The target is the phosphohistidine phosphatase SixA from Bacteroidota.

Target sequence: MKTLIIIRHAKAEQGSGKDIERKLTERGHRNAIQMAEKLKAGGYKIDKIFSSPSERTLQTTRHFAEVFGVMANHIRYFESLYLGDVLAISETICWLYQHENVHTLAIVGHNPGVTNFVNDLTHSTINSIPTSGIAVLRIDTDHWDHFATAPKSLEAVLSPKDEN

Starting binder sequence: MKTKQQKEFEKLEKELKKLAEELIKKGKISKTKAIEKYKEVMKKYDEVIEEYGSDPSYRDFVEALEEFEELLEDLEEE

The predicted pose of the binder on its target:
């Protein structure tokens, strides 16, 4: 059984400059830490992180790595994850086909790609994963190279604002 | 020469950018009306993906979408 944790970057500053350079707001930093701690308190682990290289995803990734003790050599940045769609996200899984010792992968990305990815894989109807939002997927296989055909389920959805 | 799907994504991007500008300028559009229009844009986006698939101009739309969703989150905070 493999675990795939899908994370949308935390709240970022709006305004001038290039989109890729937008930094987290002060609230975004607090929410990222809070959500990483909530995920860890739920008993989850993270062996490796794949991240978009934008500043807002990098800063979000750093918070999750700090909370979970994920070392820098277990974090990989993919240009294709920057504003990536479902196919771009799915293709990063191929990188794990030879890594039997990864049981839990976290992917830090952007909407709508991360929401669509979760819905497509698990046949779910999540409206939109909010900033700092997390979806936890269970992949019924022992080997990442079976990912395409393995049964997948949505185990949890976490957000900084859980109402009703 | 732009493809039909490129034209559709550019149209949706422009719609979101206009909507964001109207939200920033108080009195130009209500929060409720903006959410309605956002949902219409997302429905059209889903139709474009279903009919044509993705395309490089998808990233320009996604950039506008990300900024708009973050703006909405700010307006939902009280």
């Amino acid at each position: 059984m493999k675990t795939l944790i899908i994370i949308r970057h935390a709240k970022a500053e709006q305004g001038s400059g290039k989109d890729i350079e937008r930094k987290l707001t002060e609230r975004g930093h607090r929410n990222a830490i809070q959500m990483a701690e909530k995920l860890k308190a739920g008993g989850y682990k993270i062996d490796k992180i794949f991240s978009s290289p934008s500043e807002r995803t990098l800063q979000t990734t750093r918070h999750f790595a700090e909370v979970f003790g994920v070392m820098a050599n277990h974090i990989r940045y993919f240009e294709s994850l920057y504003l990536g769609d479902v196919l771009a996200i799915s293709e990063t899984i191929c990188w794990l086909y030879q890594h039997e010792n990864v049981h839990t992968l976290a992917i830090v990305g952007h909407n709508p790609g991360v929401t669509n990815f979760v819905n497509d894989l698990t046949h779910s109807t999540i409206n939109s994963i909010p900033t700092s939002g997390i979806a936890v997927l269970r992949i019924d296989t022992d080997h990442w190279d079976h990912f395409a055909t393995a049964p997948k389920s949505l185990e949890a959805v976490l957000s900084p604002k859980d109402e009703n | 020469m732009k493809t039909k799907q490129q034209k559709e994504f550019e149209k949706l991007e422009k719609e979101l950018k206009k909507l964001a500008e109207e939200l920033i300028k108080k009195g130009k559009i209500s929060k409720t009306k903006a959410i309605e229009k956002y949902k219409e844009v997302m429905k059209k986006y889903d139709e474009v993906i279903e009919e044509y698939g993705s395309d490089p101009s998808y990233r320009d739309f996604v950039e506008a979408l990300e900024e708009f969703e973050e703006l909405l989150e700010d307006l939902e905070e009280e």

All structures and binding effects described here are computed, not measured.

Round 1. The binder's Ile49, in helix 2, has no steady contact with the target. Does Ile49Arg make the binder stickier?

Prediction: Yes, stickier. Arg49 rests against the target's Asn116 and forms a salt bridge with its Asp120, so a long, positive side chain probably reaches partners that isoleucine cannot. This design becomes the baseline, the best so far, on which the next mutation is made.

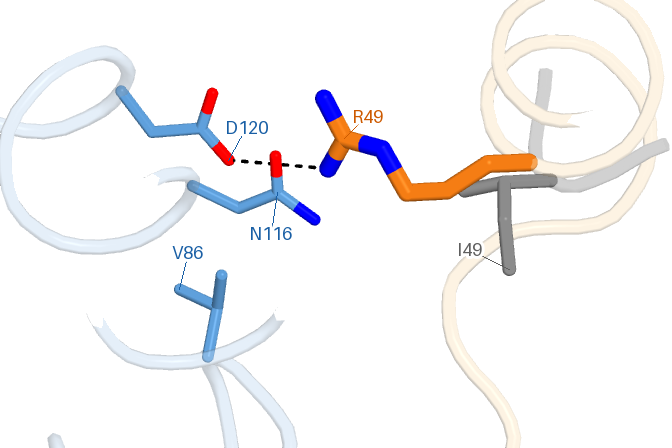
Ile49Arg near the target's Asn116 and Asp120, with the old side chain gray, the new one orange and target residues blue. Throughout, dashed lines are the polar contacts of just the one model drawn; only those that persist from model to model count as bonds in the text.

Round 2. The binder's Glu66, in helix 3, forms salt bridges with the target's Arg8 and Arg56 and hydrogen bonds with His9, His110 and the Asn111 backbone. How does Glu66Arg fare against the baseline?

Prediction: It fares far worse and is dropped. No reliable bound arrangement emerges. The likely cause is that a bulky positive group replaces a negative one in a pocket lined with arginines.

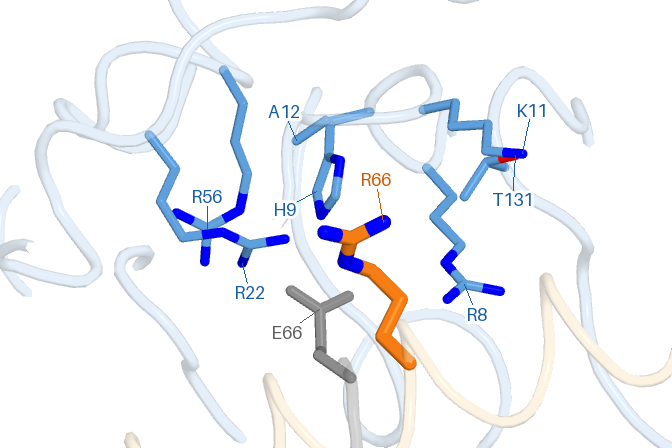
Glu66Arg with the target's Arg8, His9, Arg22 and Arg56.

Round 3. In helix 3, the binder's Glu67 hydrogen-bonds through its backbone to the target's Gln14 and lies near the like-charged Asp19. Does Glu67Met weaken or strengthen the grip?

Prediction: Neither, the grip is essentially unchanged. Met67 keeps the backbone bond, lies against Gln14 and removes the like-charge pairing, apparently to little effect. Glu67 stays.

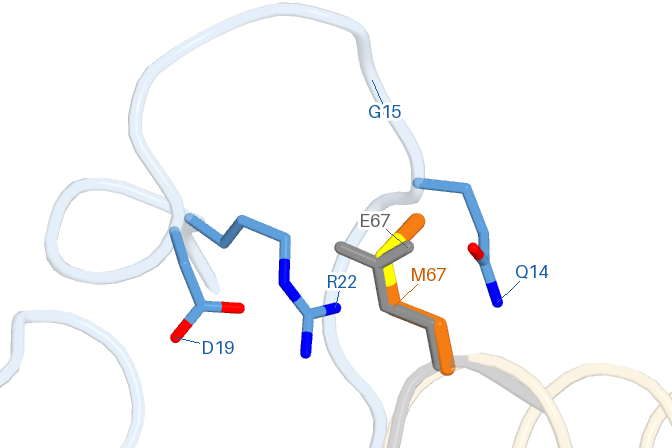
Glu67Met beside the target's Gln14 and Asp19.

Round 4. The binder's Val62, in helix 3, sits against the target's Leu83 and Pro112. Does Val62Ser improve the fit at the interface?

Prediction: Yes, binding improves. Ser62 still touches Leu83 and hydrogen-bonds to the target's Asn111 backbone. It leaves Pro112, which the binder's Tyr58 and Phe61 now meet, while the binder's Leu65 reaches Asn111. A smaller, polar side chain may let the helix settle more snugly. Ser62 joins the baseline.

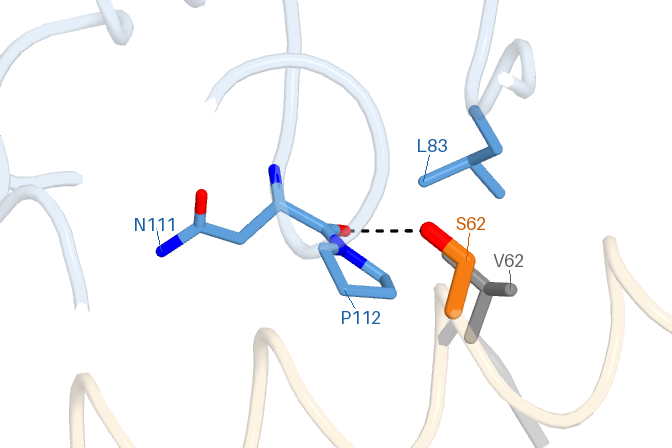
Val62Ser among the target's Leu83, Asn111 and Pro112.

Round 5. The binder's Glu69, in helix 3, makes a salt bridge with the target's Arg8 and hydrogen bonds with Asn111 and Ser128. Does Glu69Asn make the binder stickier?

Prediction: No, far less sticky. Asn69 only grazes those partners, probably because it is shorter and uncharged. The binder's Glu73 picks up a salt bridge to Arg8, but this does not make up the loss. Glu69 is retained.

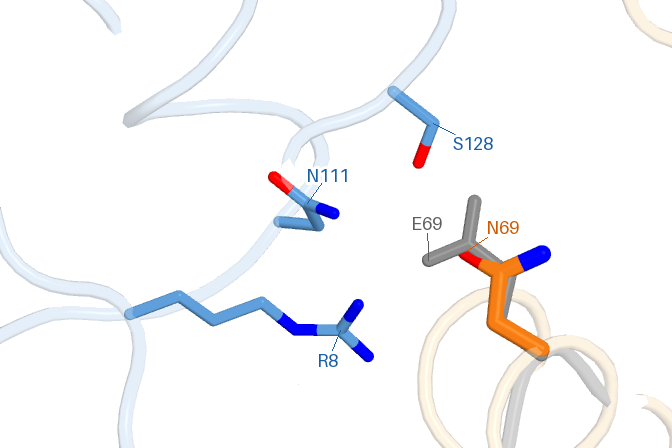
Glu69Asn with the target's Arg8, Asn111 and Ser128.

Round 6. The binder's Tyr58, in helix 3, lies against the target's Gly84, Asp85 and Pro112 and hydrogen-bonds to the backbones of Gly84 and Gly113. How does Tyr58Phe compare with the baseline?

Prediction: It fares about equally. Phe58 loses the hydrogen bonds but keeps the packing and adds the target's Leu83, suggesting that the ring matters more than its hydroxyl. Tyr58 stays.

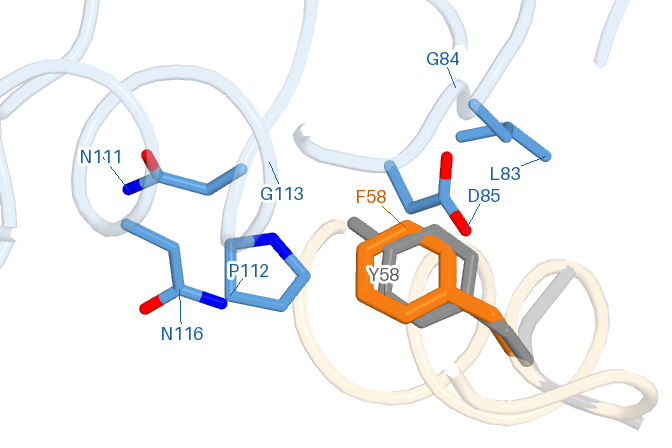
Tyr58Phe near the target's Leu83, Gly84, Asp85, Pro112 and Gly113.

Round 7. The binder's Glu69 still pairs with the target's Arg8, Asn111 and Ser128. Does Glu69Arg weaken or strengthen the grip?

Prediction: It weakens it greatly and is discarded. The binder has no dependable modelled placement on the target. Arginine would face Arg8 with a like charge, and together with the asparagine result this suggests a need for an acid here.

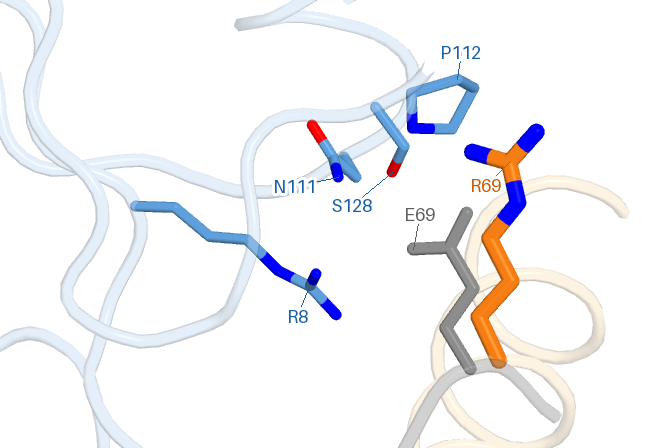
Glu69Arg with the target's Arg8, Asn111 and Ser128.

Round 8. The binder's Glu63, in helix 3, touches the target's Asp19 despite their shared negative charge. Does Glu63Asp improve the fit?

Prediction: No, binding is about the same. The shorter Asp63 no longer presses on Asp19, but its charge remains close. The binder's Glu67 is no longer near Asp19. Neither shift seems to matter much, and Glu63 stays.

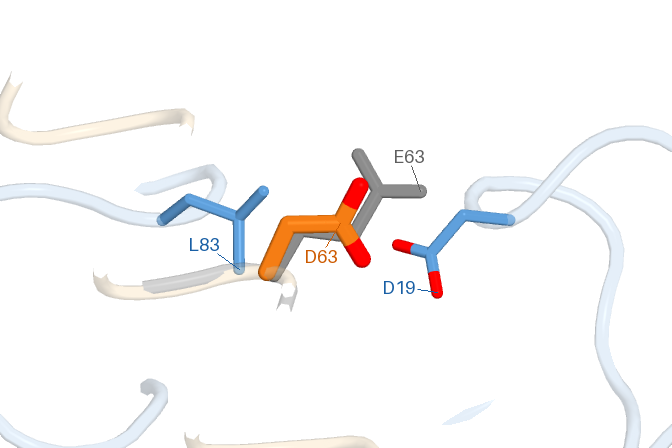
Glu63Asp near the target's Asp19 and Leu83.

Round 9. The binder's Leu65, in helix 3, rests on the target's Asn111 and Pro112. Does Leu65Val make the binder stickier?

Prediction: Yes, stickier. Val65 keeps both contacts. The binder's Met42 replaces its Phe61 against Pro112, and its Arg59 gains a salt bridge to the target's Glu79. The smaller side chain may let its neighbors seat better. Val65 is carried forward.

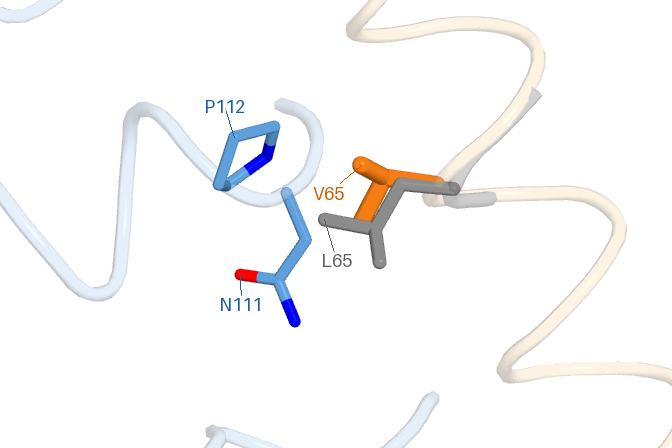
Leu65Val beside the target's Asn111 and Pro112.

Round 10. The binder's Glu63 remains against the target's Asp19. How does Glu63Ile fare against the baseline?

Prediction: It fares about equally and is not adopted. Ile63 removes the like charge and touches both Asp19 and the target's Leu83. Losses elsewhere may offset this: the binder's Met42 leaves Pro112, its Arg59 leaves Glu79, and its Ser62 loses the bond to Asn111.

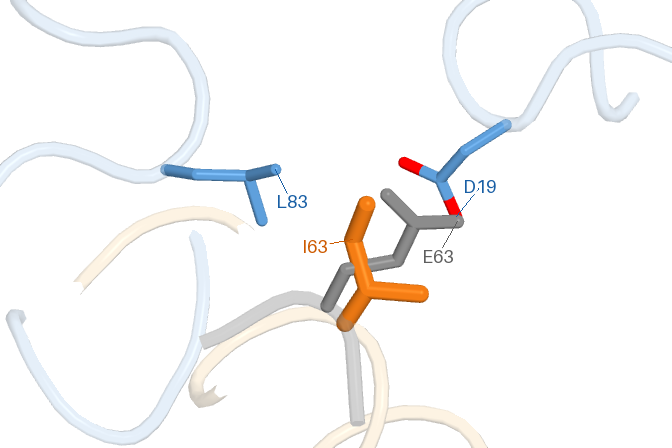
Glu63Ile with the target's Asp19 and Leu83.

Round 11. The binder's Asp55, in the loop before helix 3, only brushes the target's Asp85. Does Asp55Gly weaken or strengthen the grip?

Prediction: It strengthens it. Gly55 itself makes no lasting contact, but the binder's Tyr45 now meets the target's Asn116, its Ser54 rests on Asp85, and its Tyr58 bonds to the Gly84 backbone. A more flexible loop, or one less negative beside Asp85, could explain the gain. Gly55 enters the baseline.

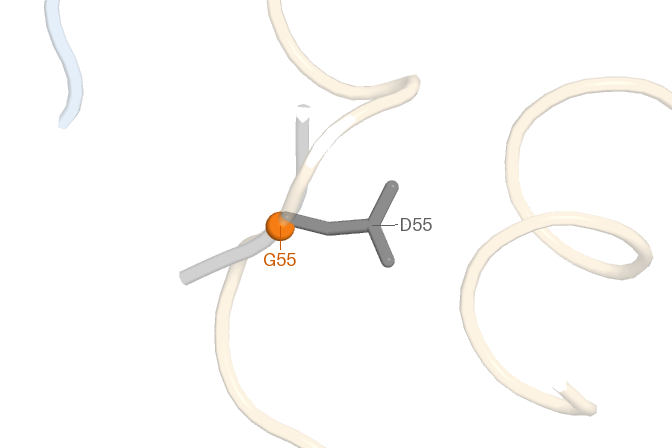
Asp55Gly, with no target residue close enough to be drawn.

Round 12. The binder's Ser30 sits in a loop and has no steady target contact. Does Ser30Thr improve the fit?

Prediction: No, binding is essentially unchanged. Thr30 also stays clear of the target, so its extra methyl group presumably has nothing to engage. Ser30 stays.

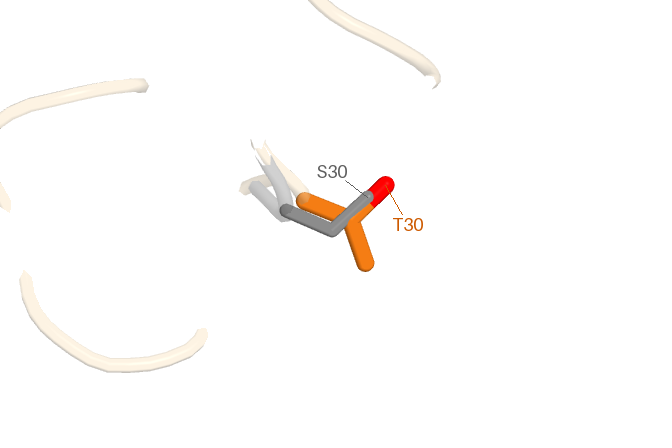
Ser30Thr, with no target residue within drawing range.

Round 13. With Gly55 now in place, the binder's Glu63 still touches the target's Asp19. Does Glu63Ile make this baseline stickier?

Prediction: No, about equally sticky. Ile63 again meets Asp19 and Leu83, while the binder's Tyr58 loses its bond to the target's Gly84, and its Ser62 and Val65 lose their contacts with Asn111. Local gains may again be balanced by losses nearby. Glu63 remains.

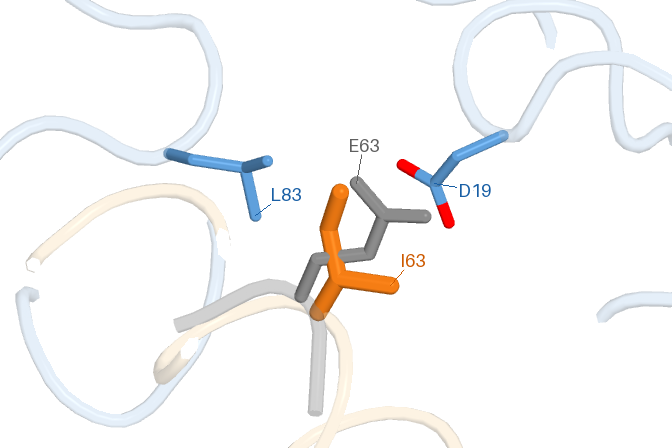
Glu63Ile on the Gly55 baseline, near the target's Asp19 and Leu83.

Round 14. The binder's Lys39, in helix 2, makes no lasting contact with the target. How does Lys39Asn compare with the baseline?

Prediction: It fares about equally. Asn39 finds no partner either, so the lost positive charge is probably too remote to matter. Lys39 is kept.

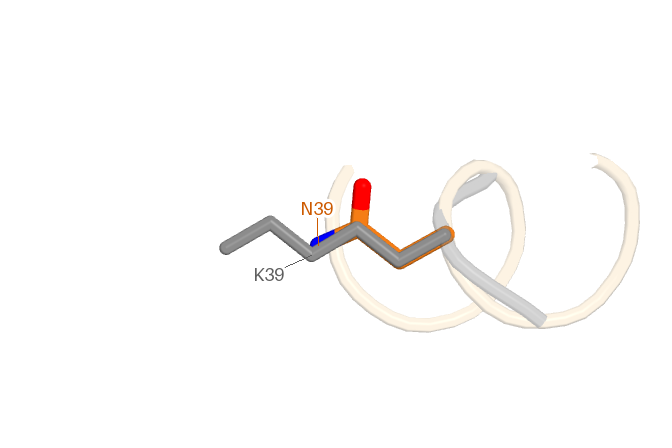
Lys39Asn, with no target residue near enough to show.

Round 15. The binder's Glu40, also in helix 2, has no regular partner on the target. Does Glu40Lys weaken or strengthen the grip?

Prediction: Neither, the grip is much the same. Lys40 also remains off the interface, which likely explains why reversing the charge is tolerated. Glu40 stays.

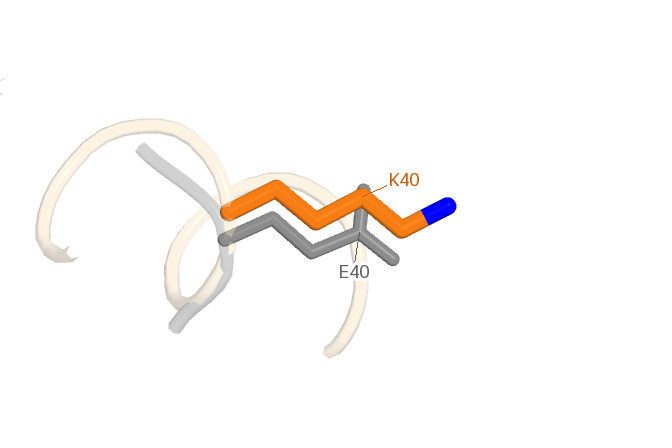
Glu40Lys, with no target residue close enough to appear.

Round 16. The binder's Glu66 still engages the target's Arg8, Arg56, His9, His110 and Asn111. Does Glu66Gln improve the fit?

Prediction: No, binding worsens sharply. Gln66 keeps hydrogen bonds to His9 and the Asn111 backbone but loses the salt bridges and His110, and the binder's Val65 slips off Asn111. Glutamine is nearly the same shape as glutamate, so the negative charge appears to be what counts, consistent with the arginine result. Glu66 is retained.

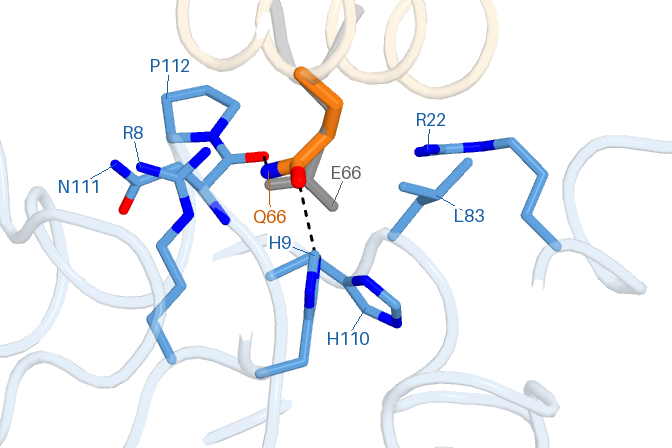
Glu66Gln among the target's Arg8, His9, His110 and Asn111.

The best design overall is Ile49Arg+Asp55Gly+Val62Ser+Leu65Val. It is predicted to bind far better than the starting binder, and its interface is modelled with confidence.

Final binder sequence: MKTKQQKEFEKLEKELKKLAEELIKKGKISKTKAIEKYKEVMKKYDEVREEYGSGPSYRDFSEAVEEFEELLEDLEEE

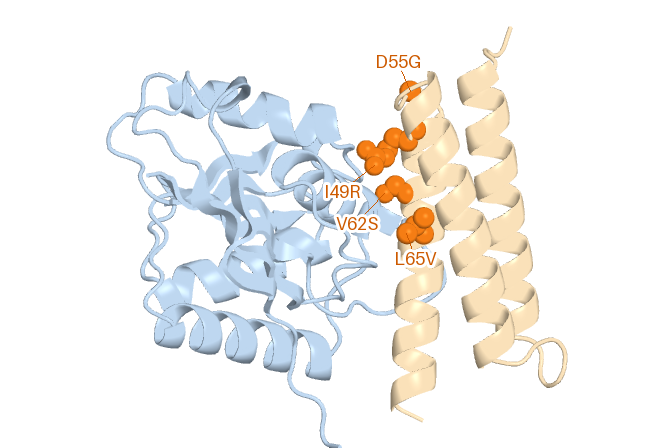
The final complex, with the target pale blue, the binder pale orange and side chains that differ from the start as orange spheres.

Above all, the predictions favor glutamate at binder positions 66 and 69, facing the target's basic pocket around Arg8. Both neutral amides and arginine are best avoided there. Farther along helix 3, the binder's Glu70, Asp74 and Glu77 pair with the target's Arg22, Lys11 and Arg27, and its Glu73 bonds to Thr131, though these positions were not varied.

Around the target's Leu83, Asn111 and Pro112, the predictions favor compact binder side chains, serine at 62 and valine at 65, beside an aromatic ring at 58 that can be tyrosine or phenylalanine. They also favor arginine at 49 to reach the target's Asp120, and glycine over aspartate at loop position 55. Removing the binder's negative charge at 63 or 67, near the target's Asp19, brings no clear predicted gain, and neither do the changes tried away from the interface at 30, 39 and 40.